Designing a minibinder against a CdiI immunity protein from Luteitalea sp.

The surface that the binder covers is a stretch of helices joined by short loops, rich in acidic side chains and broken up by glutamines, histidines and an exposed glycine. It belongs to a CdiI immunity protein domain-containing protein from Luteitalea sp., and the 89-residue minibinder lies against it with its second and third helices. Every structure and outcome here is computed, and none comes from a binding measurement.

Target sequence: MRSRKARTQGKRRRAKPVLVAVFPELTQVLQGYLHEDFGIEHGSAHEAIAAYRADASDEERARFNREVGRFLRMVHGARISAIRRILARDFRSAWAPRSVAELRSVLFDREDESKSL

Starting binder: MSPEEFLERAEKKIEEAKKLPAEERLKALKKILVEIGQDYLDFKLSLAFVPEEKREEAKKRFSKEFVERIALAKELIKEAKEEIKKQKQ

In silico complex, binder last:
């Protein structure tokens, strides 16, 4: 029996430190750039991150990079389904990466450099 | 809260933030951006309770307005950052 509903459904009010307070710059990116219709506004998740990086100050970009590193360490070894739950429940993010590889690629923005030749 | 009420609240908060000095305005606008994103997610999740054949119409009616408010907040944040940078020259 697949227990997806039992695993995550409706139980969390506040179980851990508020992650949005620990990850303020990542929260800004998840809410303002990777919002529900980021594909319409930006075209893709990679393009949304590129737009953030273009809009951000040097200090904000540095903070974002540190926060991404911390986030990826926090979820290291987790299944993508668990990571999607953290993003949806703790960050209230509309972005649901399909794989850990996509998660890393988007947040580090490495594939845009490859595609730009 | 209805999508109309979410959008009215966002517009009111943005207009109030515009009256603040640049550093305070930046902080307020960043909070507003997060709130709009969360309200938009709540709106989209609420569509699950709308009959499937009517979901696209309900979505279309409000999604453009939410995206426009998000884009406006991002533009105003950018302007506030530019103003702060000039004040530090």
């Amino acid at each position: 029996m697949r227990s997806r509903k039992a695993r995550t459904q409706g139980k969390r009010r506040r179980a851990k430190p508020v992650l949005v307070a620990v990850f303020p710059e990542l929260t800004q990116v998840l809410q303002g750039y990777l919002h529900e219709d980021f594909g319409i506004e930006h075209g893709s998740a990679h393009e949304a991150i590129a737009a953030y990086r273009a809009d951000a100050s040097d200090e904000e970009r540095a903070r974002f990079n540190r926060e991404v590193g911390r986030f990826l360490r926090m979820v290291h070894g987790a299944r993508i389904s668990a990571i999607r739950r953290i993003l949806a429940r703790d960050f209230r993010s509309a972005w649901a990466p399909r794989s850990v590889a996509e998660l890393r690629s988007v947040l580090f923005d490495r594939e845009d450099e490859s595609k730009s030749l | 809260m209805s999508p109309e009420e979410f959008l009215e609240r966002a517009e009111k908060k943005i207009e109030e933030a515009k009256k603040l000095p640049a550093e305070e305005r930046l902080k307020a606008l960043k909070k507003i951006l997060v709130e709009i994103g969360q309200d938009y997610l709540d709106f989209k999740l609420s569509l699950a309770f709308v009959p499937e054949e009517k979901r696209e119409e309900a979505k279309k009616r409000f999604s453009k307005e939410f995206v426009e408010r998000i884009a406006l907040a991002k533009e105003l944040i950018k302007e506030a950052k530019e103003e702060i940078k000039k004040q530090k020259q």

1. With K to E at position 44, the binder is predicted to fall far short of the working design, at this point the starting sequence. The lysine, on helix 2, rests against the target's E36. The variant has no reliable placement, probably because it brings a negative charge up to the acidic loop carrying E36 and D37.

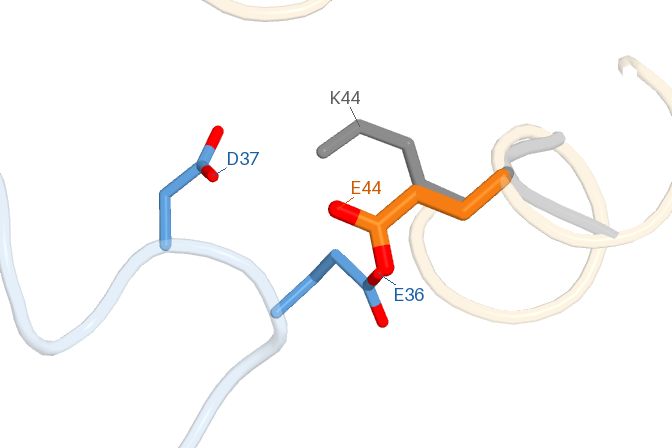
K to E at position 44, overlaid on the earlier pose near target E36 and D37, with the old side chain gray, the new one orange and target residues blue. Only one of the repeated predictions is pictured each time, with dashes for its possible hydrogen bonds; some don't hold up in repeat predictions, and the text doesn't count them.

2. The K to R form at position 81 is expected to grip the target less tightly. This helix 3 lysine hydrogen-bonds to the backbone of target D55 and forms a salt bridge with E60. Arginine keeps both and also leans on D55 and A56. Meanwhile the binder's K30 gains a salt bridge to target E25 but loses its backbone hydrogen bond with Q28, so the contacts offer no clear explanation.

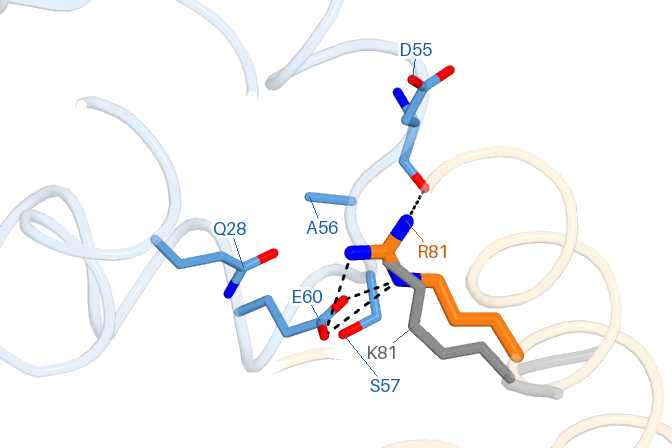
K to R at position 81, with target Q28, D55, A56, S57 and E60.

3. Against the working design, the variant with V to K at position 34 is predicted to be much the weaker binder. The valine on helix 2 sits against target T27, Q28 and Q31, and with lysine the complex cannot be placed with confidence. A long, charged side chain seems a poor fit for this close-packed spot.

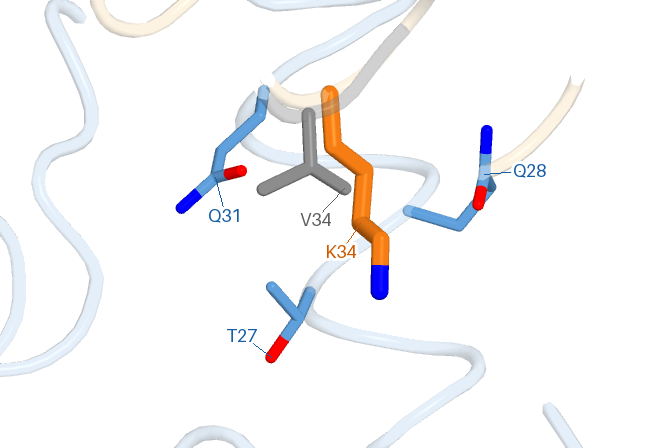
V to K at position 34, beside target T27, Q28 and Q31.

4. After Y to R at position 40 and K to N at position 78, predicted binding deteriorates sharply. The tyrosine on helix 2 lies over target E36 and D37 and hydrogen-bonds to D37, while the helix 3 lysine only grazes D55. No dependable pose emerges. Arginine might look a natural partner for the acidic loop, but the effects of the two replacements cannot be separated.

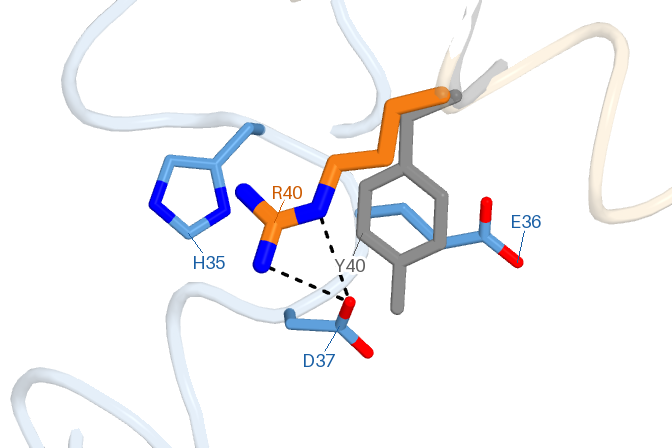
Y to R at position 40, near target H35, E36 and D37.

5. When L to V at position 41 and K to Y at position 81 are introduced, the modelled complex is far weaker. The leucine on helix 2 lies against target R92, and valine has less reach. Tyrosine cannot reproduce the lysine's salt bridge to target E60. Either could explain why the binder no longer settles on the target.

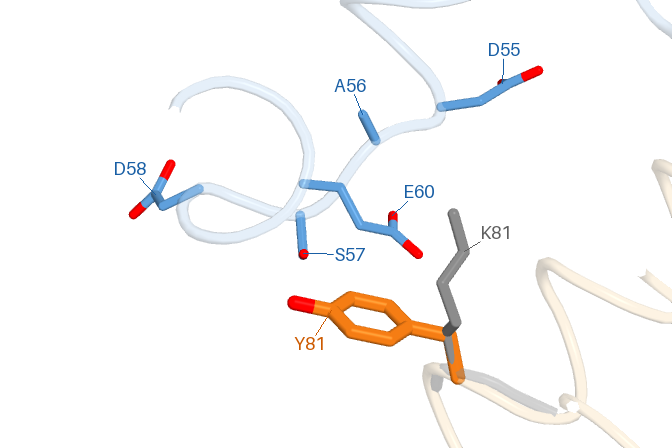
K to Y at position 81, overlaid on the earlier pose near target D55, A56 and E60.

6. With K to V at position 30, the binder is predicted to underperform the working design badly. The helix 2 lysine lies along target Q28, shares a backbone hydrogen bond with it and forms a salt bridge to E60. Valine has neither the length nor the charge for that bridge, a likely reason its pose is uncertain.

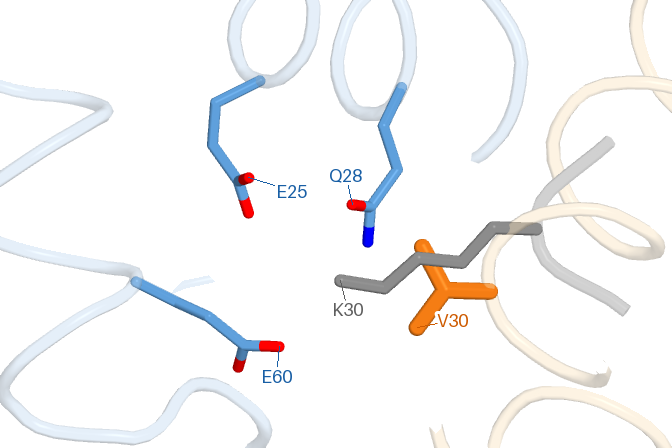
K to V at position 30, with target E25, Q28 and E60.

7. The K to N form at position 74 is expected to hold the target far less tightly. From helix 3, the lysine runs past target G32 and Y33, hydrogen-bonds to the G32 backbone and to H42, and pairs with target E41. Asparagine is short and neutral and presumably cannot gather these partners together; no convincing pose is found.

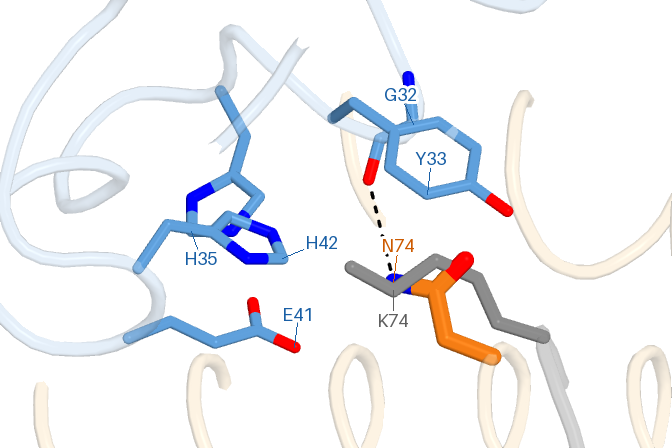
K to N at position 74, among target G32, Y33, H35, E41 and H42.

8. Compared with the working design, V to K at position 67 gives what is predicted to be a much poorer binder. This helix 3 valine nestles against target H35, D37 and E41, and the lysine variant has no well-defined position. Despite the neighbouring acids, the site appears to call for nonpolar packing more than for an opposite charge.

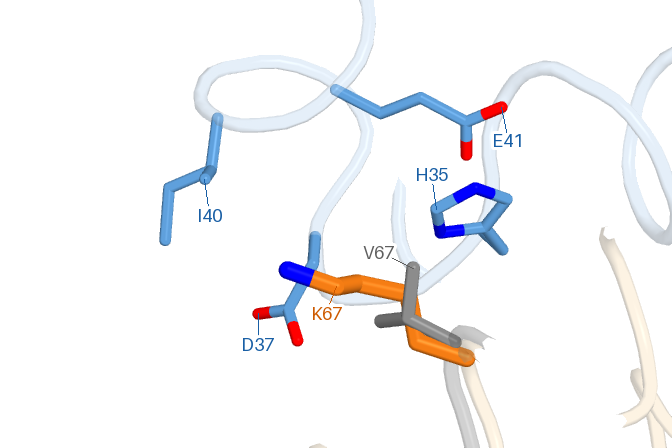
V to K at position 67, near target H35, D37, I40 and E41.

9. Following K to D at position 74, computed binding drops steeply. The binder adopts a different pose, with the aspartate against target A21 and none of the lysine's partners retained. In the original pose an acid would face target E41. Taken with the asparagine result, this suggests that the position needs reach and positive charge.

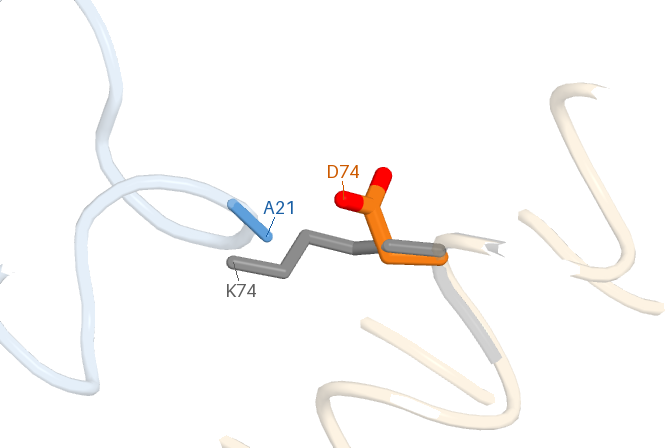
K to D at position 74, with the old binder overlaid on the new pose beside target A21.

10. When V to A at position 34 is combined with K to A at position 59, the predicted complex is much weaker. It has no trustworthy pose. The helix 3 lysine has no consistent contact with the target, so suspicion falls on the lost valine packing against target T27, Q28 and Q31, although the pair does not isolate it.

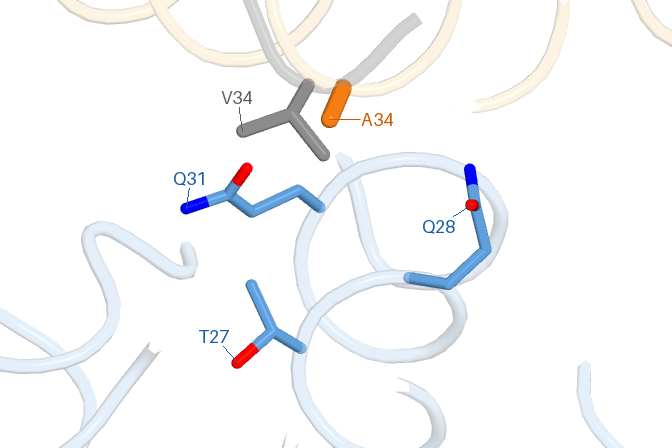
V to A at position 34, beside target T27, Q28 and Q31.

11. With Y to E at position 40, the binder is predicted to do far worse than the working design. Glutamate removes the ring that covers target E36 and D37, along with the hydroxyl that can donate a hydrogen bond to D37. The pose becomes unreliable, plausibly through the same charge repulsion suspected at binder position 44.

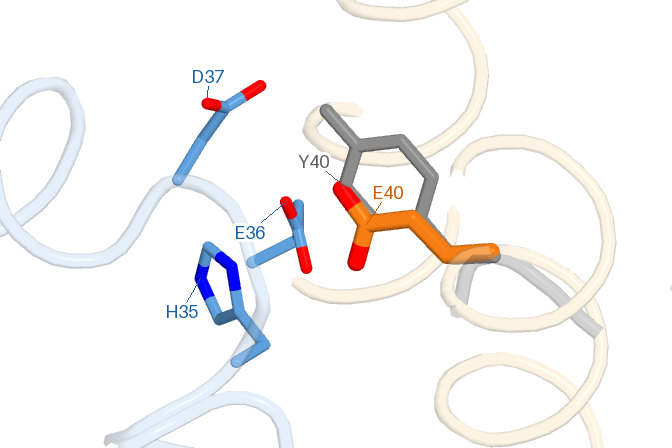
Y to E at position 40, overlaid on the earlier pose near target H35, E36 and D37.

12. The V to I form at position 67 is expected to grip the target more tightly. Where valine meets target H35, D37 and E41, isoleucine keeps D37 and reaches target I40. Its extra carbon probably supplies a useful hydrophobic contact while preserving the branched shape. This becomes the working design.

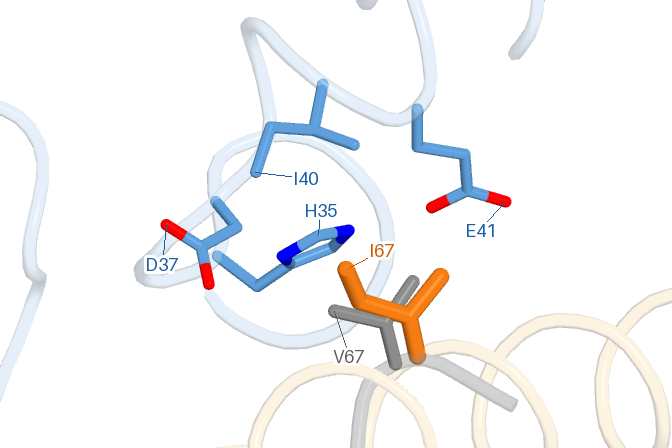
V to I at position 67, with target H35, D37, I40 and E41.

13. Versus that design, the variant with I to M at position 67 and I to F at position 70 is predicted to be the weaker binder. Methionine touches target H35 and D37 but gives up I40. Phenylalanine, about a turn along helix 3, keeps H35 and loses G32. The binder's K78 also loses a salt bridge to target D55, while its K30 gains one to E25. Poorer packing is a reasonable guess, though neither replacement can be singled out.

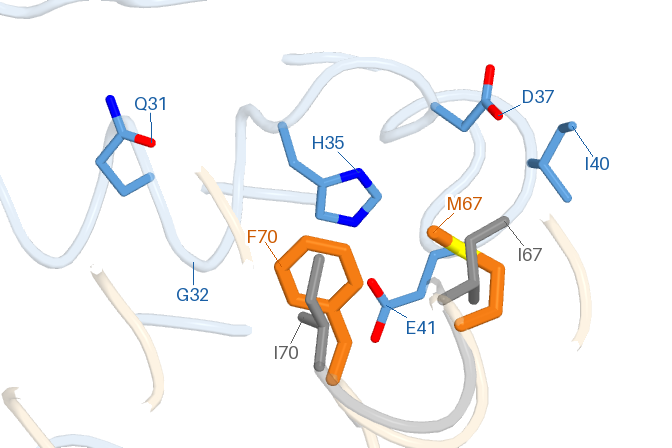
I to M at position 67 and I to F at position 70, near target G32, H35, D37 and I40.

14. After Y to H at position 40 and L to E at position 41, predicted binding remains comparable. Histidine hydrogen-bonds to target E36, whereas tyrosine bonds to D37. The glutamate still lies against target R92 and adds A94, but brings its charge close to E36. Nearby, the binder's Q38 shifts from target Q31 to R92, and its K44 loses a salt bridge to D37. Gains and losses may cancel, and neither replacement is carried forward.

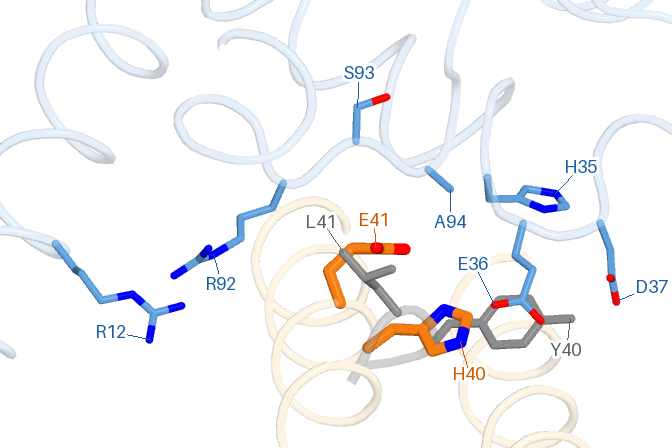
Y to H at position 40 and L to E at position 41, with target E36, D37, R92 and A94.

15. When V to Q is introduced at position 34, the modelled complex is far weaker. In the working design the valine touches target T27 and Q31; glutamine touches Q28 and Q31 and leaves T27. The binder's Q38 trades its backbone hydrogen bond with Q31 for other contacts there, I70 leaves target G32, and K81 no longer lies against E60. As with lysine and possibly alanine, departing from valine's compact, nonpolar shape seems to unsettle the fit.

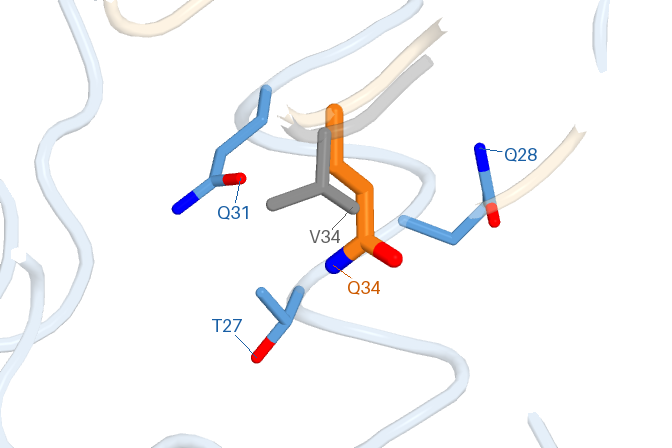
V to Q at position 34, beside target T27, Q28 and Q31.

16. With K to R at position 30 and A to K at position 71, the binder is predicted to outperform the working design. Arginine keeps the lysine's contacts with target Q28 and E60 and adds a salt bridge to E25, though it too sits near the like-charged target R63. On helix 3, the new lysine rests against target E41, which alanine hardly reaches, while the binder's I70 loses touch with G32. Both side chains suit an acidic surface, but their shares of the gain are unknown. Both are kept.

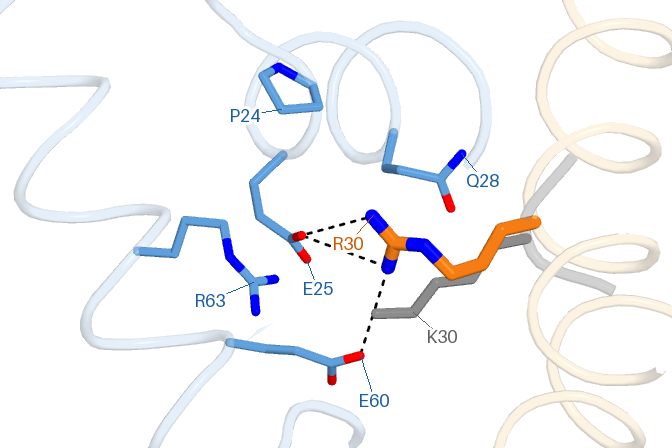
K to R at position 30, among target E25, Q28, E60 and R63.

17. The Y to N form at position 40 is expected to hold the target more tightly. Tyrosine here covers target H35, E36 and D37, and asparagine retains only the hydrogen bond to D37. Lost packing does not explain a gain, but the ring is apparently dispensable. A neutral hydrogen-bond donor may be what matters, which fits the tolerated histidine pair and the losses with the glutamate and arginine variants. The replacement is kept.

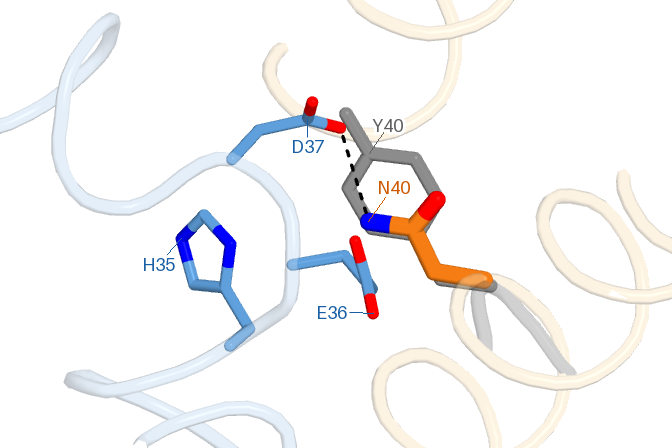
Y to N at position 40, near target H35, E36 and D37.

The best design overall is the one from round 17, which differs from the start at R30, N40, I67 and K71. It has a confidently modelled interface and is predicted to bind far better than the starting binder.

Final binder: MSPEEFLERAEKKIEEAKKLPAEERLKALRKILVEIGQDNLDFKLSLAFVPEEKREEAKKRFSKEFIERIKLAKELIKEAKEEIKKQKQ

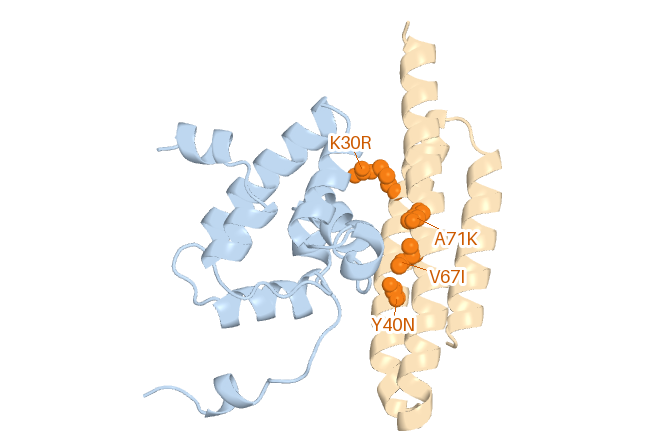
The final complex, with the target pale blue, the binder pale orange and the side chains that differ from the start as orange spheres.

For this target, the predictions favor long, positive side chains facing the acids. On the binder, that means arginine or lysine at 30 for target E60, with arginine also spanning to E25; lysine at 44 beside the E36 and D37 loop; lysine at 74 for the site formed by G32, Y33, E41 and H42; and lysine, in preference to arginine, at 81 for D55 and E60. Lysine at 71 belongs to the best design, though its benefit is seen only together with R30.

Between these charges, the predictions favor branched, nonpolar side chains: valine at binder position 34 against target T27, Q28 and Q31, and isoleucine at 67 reaching target I40. Binder position 40 does best with a small, neutral hydrogen-bond donor for D37. They argue against acids at binder positions 40, 44 and 74, short side chains at 30 and 74, long polar ones at 34, and lysine at 67, however acidic its surroundings.